# Editing a helical minibinder against the protease Prp

The surface covered by this binder, on the ribosomal processing cysteine protease Prp from Bacillales, was formed by a helix, neighboring strands and several loops. It mixed hydrophobic side chains with acidic residues and exposed backbone.

Target sequence: MIQVTIYRNDNRITAFKLSGHADSGPYGYDLVCAGVSAVSIGTVNAVMTLCDADLQIEQGEDGGYLYVQIPTNAVDNIEQVQLLFEGMLVSLQSIESEYGEFIKIRTL

Starting binder, 63 residues: PSEEELAKAAEVKRLRTRLNRLKLMAWDVKPVQGTKSPEAKARLKELDDMMAETRRQIEEVKQ

Here is the predicted structure of the unmutated complex.
């Protein structure tokens, strides 16, 4: 199962984590993983390119997770960055609504 | 800050952006190509080598 964790502080997204991306799964799991990958990686690339944001990105050993942290205290384009990541969350929630057996989203 | 210090900071930022893109590319190989294929293993090694070189370049600029 794909696990999405959204970290918030003061109603802003501060980080997110994806895991389960490399796990074996039932038929159709790989398609959902590809969709989650496209949404998440596409958004991270858009933030780096359009907002010139210096994100902190970590991946776990053997591709166990992807962790992206958004610096909040020195980002000139914080509102634009937040909009893009809120858009990412909306897209992931749409996937969860159709494929909730493959993906779960939680907020911390 | 001097012009030299600003140029170093800009180069570090450019290299960190490159490193971040390599991390995303490596993450993407596993769900698309499967991690057990010879092609996926070769691609991951290539990306790991590029990431290691980029990290080395960041340290060189900082010093």
């Amino acid at each position: 199962m794909i696990q999405v964790t959204i970290y918030r502080n003061d109603n802003r997204i501060t980080a997110f984590k994806l895991s389960g991306h490399a796990d074996s799964g039932p038929y159709g799991y790989d398609l959902v993983c590809a969709g989650v990958s496209a949404v998440s990686i596409g958004t991270v690339n858009a933030v780096m390119t359009l907002c010139d944001a210096d994100l902190q990105i970590e991946q776990g050993e053997d591709g166990g997770y992807l962790y992206v942290q958004i610096p909040t205290n020195a980002v000139d384009n914080i509102e634009q960055v937040q909009l893009l990541f809120e858009g990412m969350l909306v897209s992931l929630q749409s996937i969860e609504s159709e494929y909730g057996e493959f993906i779960k989203i939680r907020t911390l | 800050p001097s012009e030299e210090e600003l140029a170093k900071a800009a180069e570090v930022k450019r290299l960190r952006t490159r490193l971040n893109r390599l991390k995303l590319m490596a993450w993407d190989v596993k769900p698309v190509q499967g991690t057990k294929s010879p092609e996926a293993k070769a691609r991951l090694k290539e990306l790991d080598d590029m990431m290691a070189e980029t990290r080395r370049q960041i340290e060189e600029v900082k010093q």

All structures and binding outcomes here came from computer prediction, and none was measured. Each design was made from, and compared with, the best one so far, called the parent.

## Leucine 24 to histidine and aspartate 28 to threonine

In simulations of the complex, this double edit was predicted to bind far less favorably than the parent. Binder Leu24 had nestled among target Ile41, Val44, Ile57 and Leu66, while binder Asp28 had hydrogen-bonded to target Ser37. The variant could not be placed reliably. Polar histidine may have suited that greasy patch poorly, but the edits were not separated.

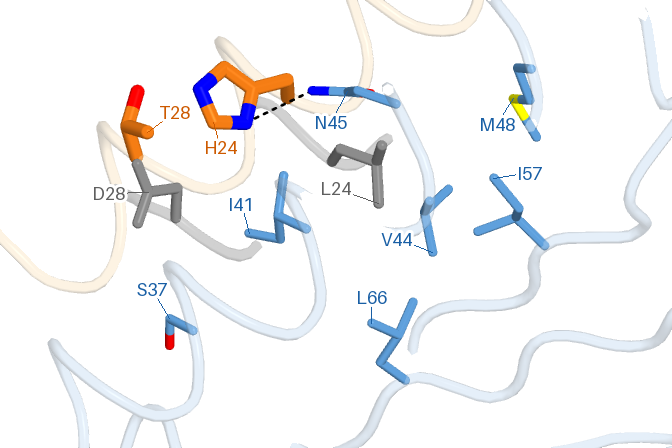
Leucine 24 to histidine and aspartate 28 to threonine, with old side chains gray, new ones orange, and target residues including Ser37, Ile41 and Leu66 blue. Only one of the repeated predictions is pictured each time, with dashes for its possible hydrogen bonds; the text follows the consensus of the predictions, so the two can differ.

## Tryptophan 27 to phenylalanine

Taken alone, phenylalanine here was predicted to bind more tightly than the parent. The smaller ring kept target Ile41, Tyr65 and Leu66 and traded His21 and Gly63 for Leu18, suggesting a better fit among hydrophobic side chains. The edit was carried forward.

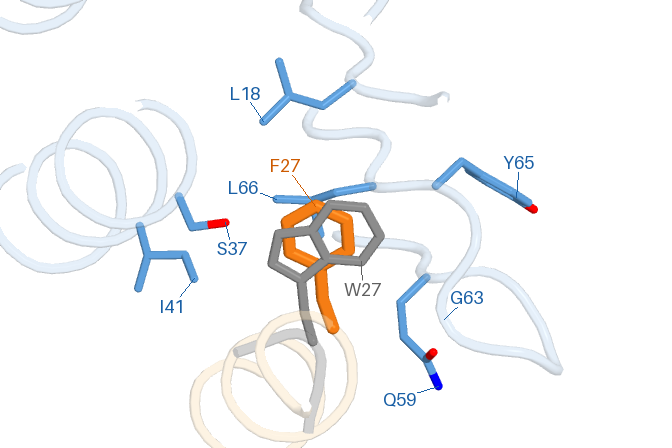
Tryptophan 27 to phenylalanine, near target Leu18, Ile41, Tyr65 and Leu66.

## Asparagine 20 to isoleucine

With isoleucine here, predicted affinity fell sharply. Asparagine had rested against target Met48 and Ile57 and hydrogen-bonded to the Leu55 backbone. Isoleucine's side chain cannot make that bond, a plausible cost, although no dependable structure emerged.

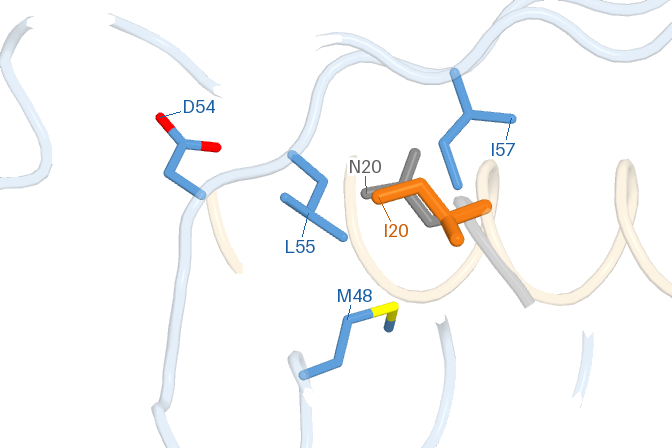
Asparagine 20 to isoleucine, near target Met48, Leu55 and Ile57.

## Arginine 21 to glutamine and lysine 23 to aspartate

In simulations, this pair was computed to bind much less favorably than the parent. Binder Arg21 had hydrogen-bonded to target Thr49, and binder Lys23 to the target Ile57 backbone. The new arrangement was uncertain. Losing positive charge near an acidic surface may have hurt, but neither edit could be blamed individually.

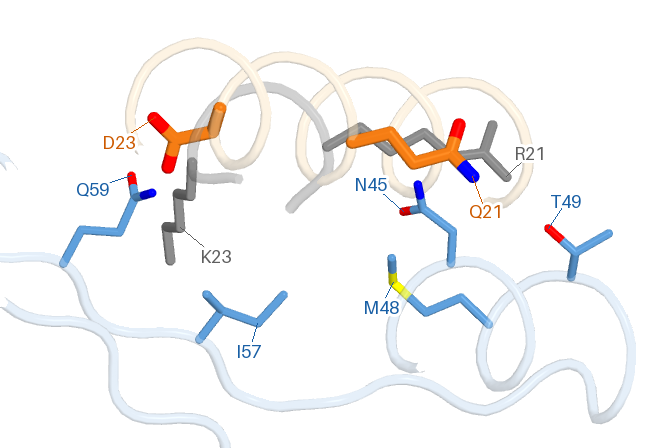
Arginine 21 to glutamine and lysine 23 to aspartate, near target Thr49, Ile57 and Gln59.

## Asparagine 20 to methionine

On its own, methionine was predicted to bind less tightly than the parent. It touched target Gln56 and Ile57 but gave up Met48 and the Leu55 backbone bond. Elsewhere, binder Lys23 gained a salt bridge to target Glu58, while binder Arg16 and Leu24 lost target Asp54 and Ile41, respectively. Hydrophobic contact apparently could not replace the amide.

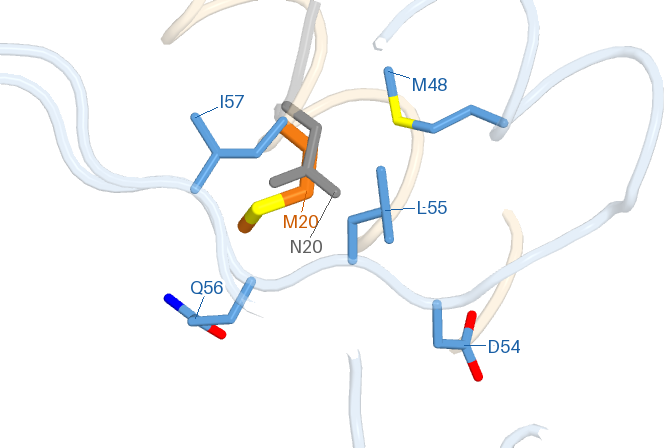
Asparagine 20 to methionine, near target Leu55, Gln56 and Ile57.

## Phenylalanine 27 to methionine and glutamine 33 to glutamate

When the binder carried both edits, its computed affinity fell. Binder Phe27 had occupied the hydrophobic patch, whereas binder Gln33 had no lasting contact. That made the lost ring the likelier cause, but the variant gave no trustworthy structure to check.

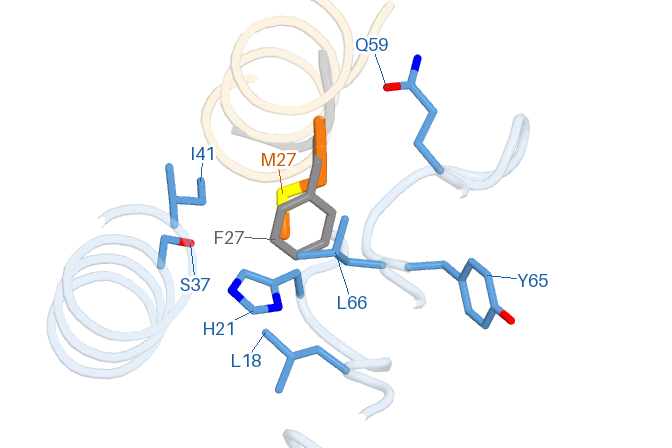
Phenylalanine 27 to methionine, near target Leu18, Ile41 and Tyr65.

## Lysine 23 to tryptophan

In simulations, the tryptophan variant was predicted to bind far less favorably than the parent. Lysine had lain along target Ile57 and Gln59 while bonding to the Ile57 backbone. A rigid, bulky ring probably could not do both, though its placement remained unresolved.

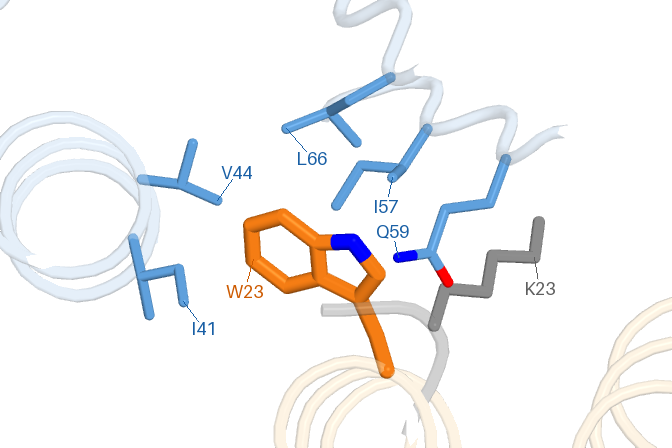
Lysine 23 to tryptophan, near target Ile57 and Gln59.

## Proline 1 to methionine and proline 31 to methionine

Taken together, these edits were predicted to tighten binding. Binder Pro31 had only grazed target His21, but Met31 reached target Ile2, Gly20, Cys33, Val36 and Ser37. Binder Phe27 added contact with target Gly64, and binder Asp28 and Lys30 gained hydrogen bonds to target Ser37 and Ala22, respectively.

Binder position 1 made no stable contact before or after. The structure thus pointed to position 31, where removing proline may also have eased the helix, but neither edit was tested alone. Both were carried forward.

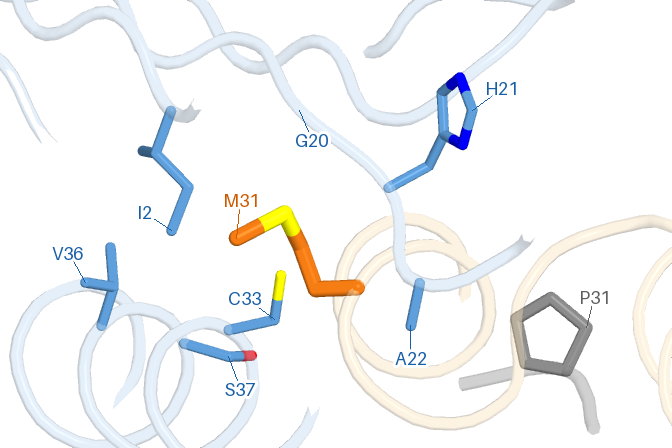
Proline 31 to methionine, with the old binder overlaid on the new pose, near target Ile2, Gly20, Cys33 and Val36.

## Arginine 16 to lysine

With lysine here, predicted affinity held about steady. Arginine had only brushed target Asp54 in this parent, and lysine found no regular partner, so little seemed to be at stake. The parent stayed.

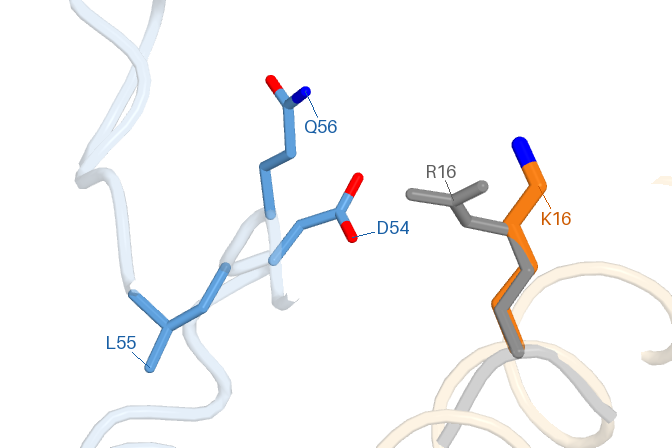
Arginine 16 to lysine, near target Asp54.

## Lysine 36 to arginine

In simulations, the arginine variant was computed to bind about as favorably as the parent. Both residues leaned on target Asp23 and hydrogen-bonded to it through their own backbone, consistent with a neutral swap. The edit was not kept.

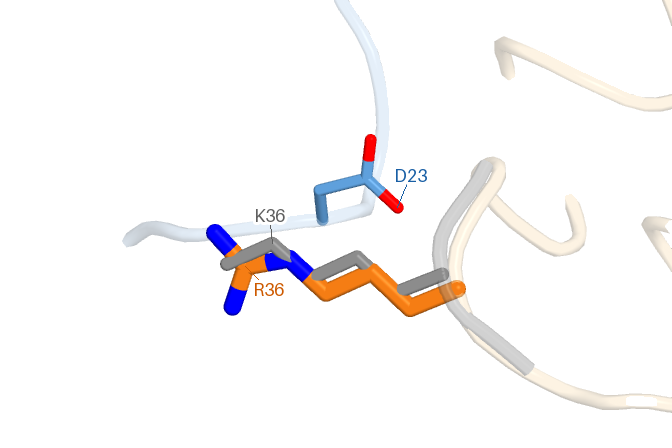
Lysine 36 to arginine, beside target Asp23.

## Threonine 35 to arginine

By itself, this edit was expected to leave binding about as tight as the parent's. The backbone bond to target Asp23 survived, while threonine's side-chain bond gave way to a bond with the target Glu61 backbone and contact with Asp62. Gains and losses apparently cancelled, and threonine stayed.

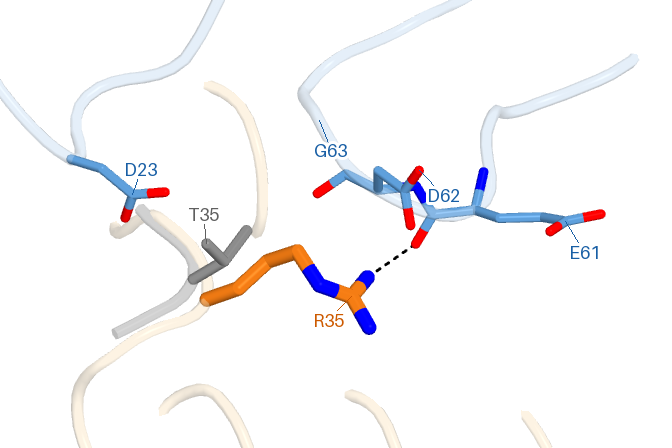
Threonine 35 to arginine, near target Asp23, Glu61 and Asp62.

## Asparagine 20 to threonine and threonine 35 to valine

With this pair, the binder's modelled affinity dropped. Binder Thr20 still touched target Met48 and Ile57 but lacked the Leu55 bond. Binder Val35 met target Asp62 and lost the hydrogen bonds to Asp23. Either loss could have mattered.

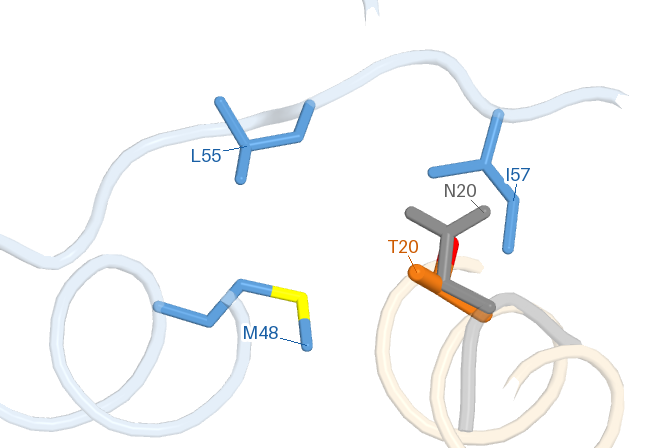
Asparagine 20 to threonine, near target Met48, Leu55 and Ile57.

## Lysine 36 to glutamate

In simulations of the complex, the glutamate variant was predicted to bind more favorably than the parent. Lysine had engaged target Asp23, yet glutamate made no persistent contact. Instead, the backbones of binder Met31 and Val32 gained hydrogen bonds to target His21 and Gly28, respectively. Binder Phe27 and Lys30 left target Gly64, and Lys30 lost its bond to target Ala22.

Repulsion from target Asp23 may have resettled this stretch of the binder, though the contacts did not establish why that helped. The edit was carried forward.

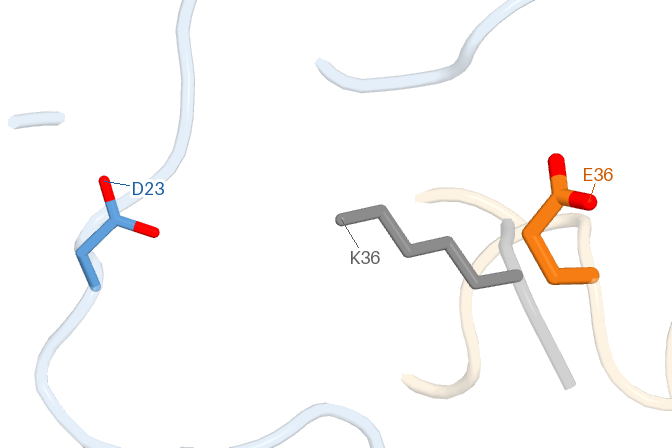
Lysine 36 to glutamate, with target Asp23.

## Lysine 30 to tyrosine

Taken alone, tyrosine was predicted to bind less tightly than the parent. Lysine had hydrogen-bonded to target Gln59 and the backbones of Gly60 and Glu61, whereas tyrosine merely rested on Gly64. A flexible amine probably suited this loop's oxygen atoms better than a ring did.

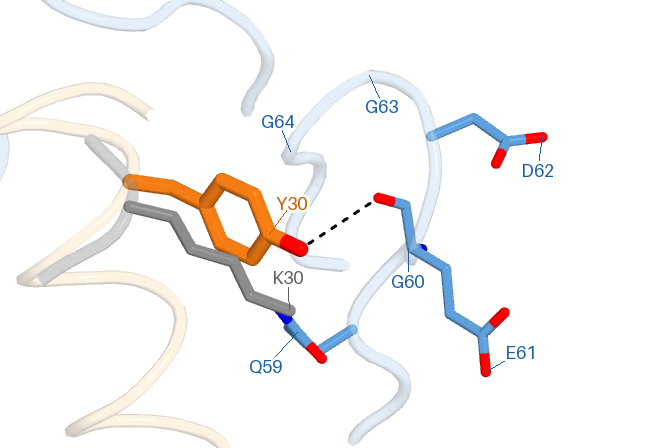
Lysine 30 to tyrosine, near target Gln59, Gly60, Glu61 and Gly64.

## Aspartate 28 to tryptophan

Once the binder carried tryptophan here, its computed affinity fell. Contact with target Ile41 remained, but the hydrogen bond to Ser37 disappeared. The added bulk found no new partner, which likely left that loss unpaid.

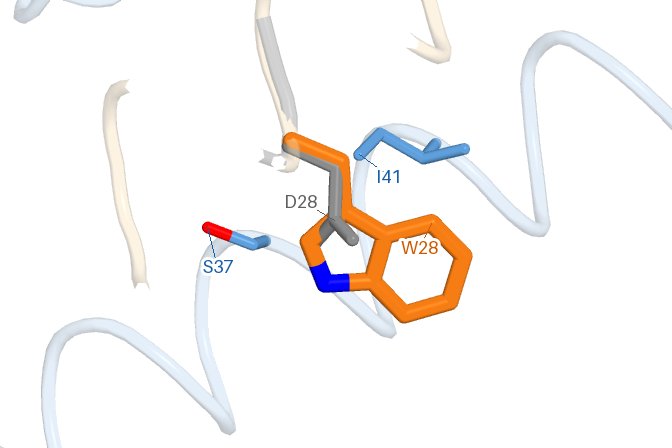
Aspartate 28 to tryptophan, near target Ser37 and Ile41.

## Leucine 24 to tyrosine

In simulations, the tyrosine variant was predicted to bind far less favorably than the parent. Leucine had fitted among target Ile41, Val44, Ile57 and Leu66, and the variant had no well-defined placement. As with the earlier histidine, a ring bearing a polar group may have mismatched this aliphatic site.

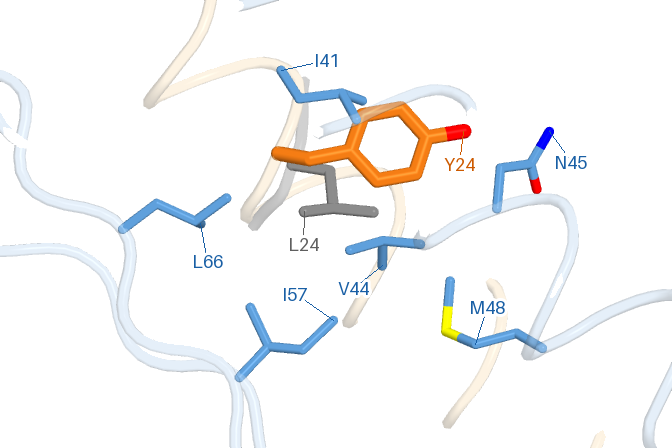
Leucine 24 to tyrosine, near target Ile41, Val44, Ile57 and Leu66.

## Methionine 31 to leucine

On its own, leucine was predicted to loosen binding. Methionine had touched target Cys33 and bonded through its backbone to His21. Leucine reached target Ile2, Gly20, Cys33 and Ser37 and bonded to Ala22 instead. Binder Phe27 and Lys30 regained target Gly64, while binder Val32 lost its bond to target Gly28. This resembled the arrangement before binder Glu36 arrived, hinting that backbone pairing mattered more than broader contact.

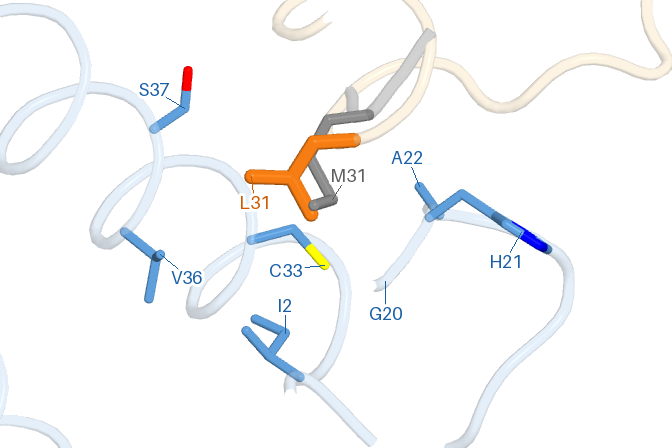
Methionine 31 to leucine, near target His21, Ala22, Cys33 and Ser37.

## Phenylalanine 27 to methionine

With methionine as the only edit, predicted affinity declined. It kept target Ile41, Tyr65 and Leu66 but missed Leu18. Binder Asp28 also lost target Ile41, and binder Met31 shifted from target Cys33 to Ser37. Tryptophan had missed target Leu18 too, so reaching it may have set phenylalanine apart.

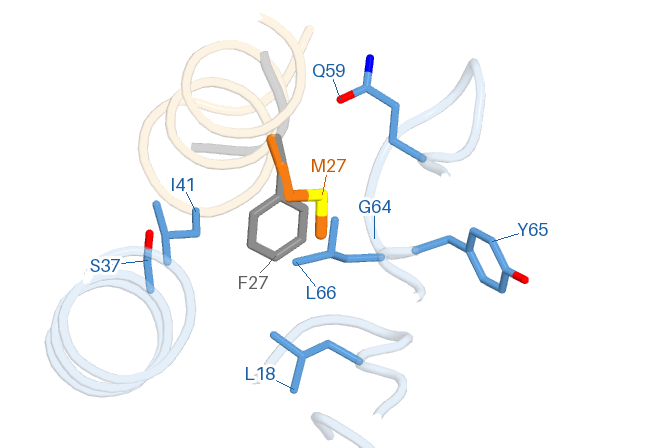
Phenylalanine 27 to methionine, near target Leu18, Ile41, Tyr65 and Leu66.

## The final design and what Prp wants from a binder

The best design combined proline 1 to methionine, tryptophan 27 to phenylalanine, proline 31 to methionine and lysine 36 to glutamate. It was predicted to bind far better than the start, with a confidently modelled interface.

Final sequence: MSEEELAKAAEVKRLRTRLNRLKLMAFDVKMVQGTESPEAKARLKELDDMMAETRRQIEEVKQ

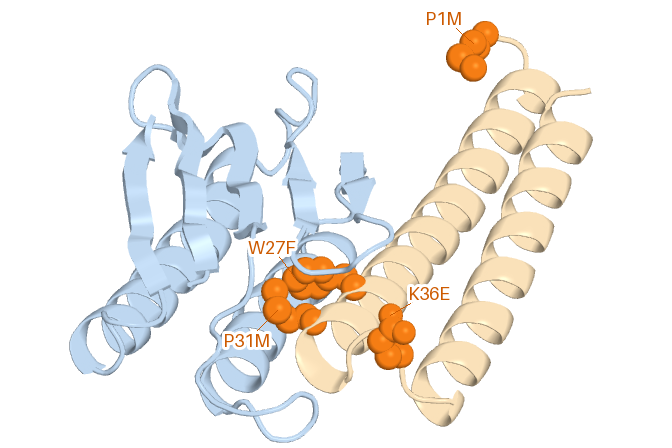
The whole final complex, with the target pale blue, the binder pale orange and side chains that differ from the start as orange spheres.

The predictions favored a closely fitted hydrophobic center, with binder Leu24 and Phe27 on the patch around target Ile41 and Leu66. Around it they favored hydrogen-bonding side chains on the binder: an amide at 20 and lysines at 23 and 30 for exposed target backbone, and aspartate at 28 for target Ser37. Binder Lys13, Arg16 and Arg21 added polar contacts to target Asp52, Asp54 and Thr49, respectively, although lysine served about as well at 16.

Farther along the binder, methionine was preferred to leucine at 31, and glutamate to lysine at 36, apparently through an indirect effect. The changes to avoid, by these predictions, were polar rings at 24, bulky aromatics at 23, 28 or 30, methionine or tryptophan at 27, and replacements at 20 that gave up the bond to the target backbone.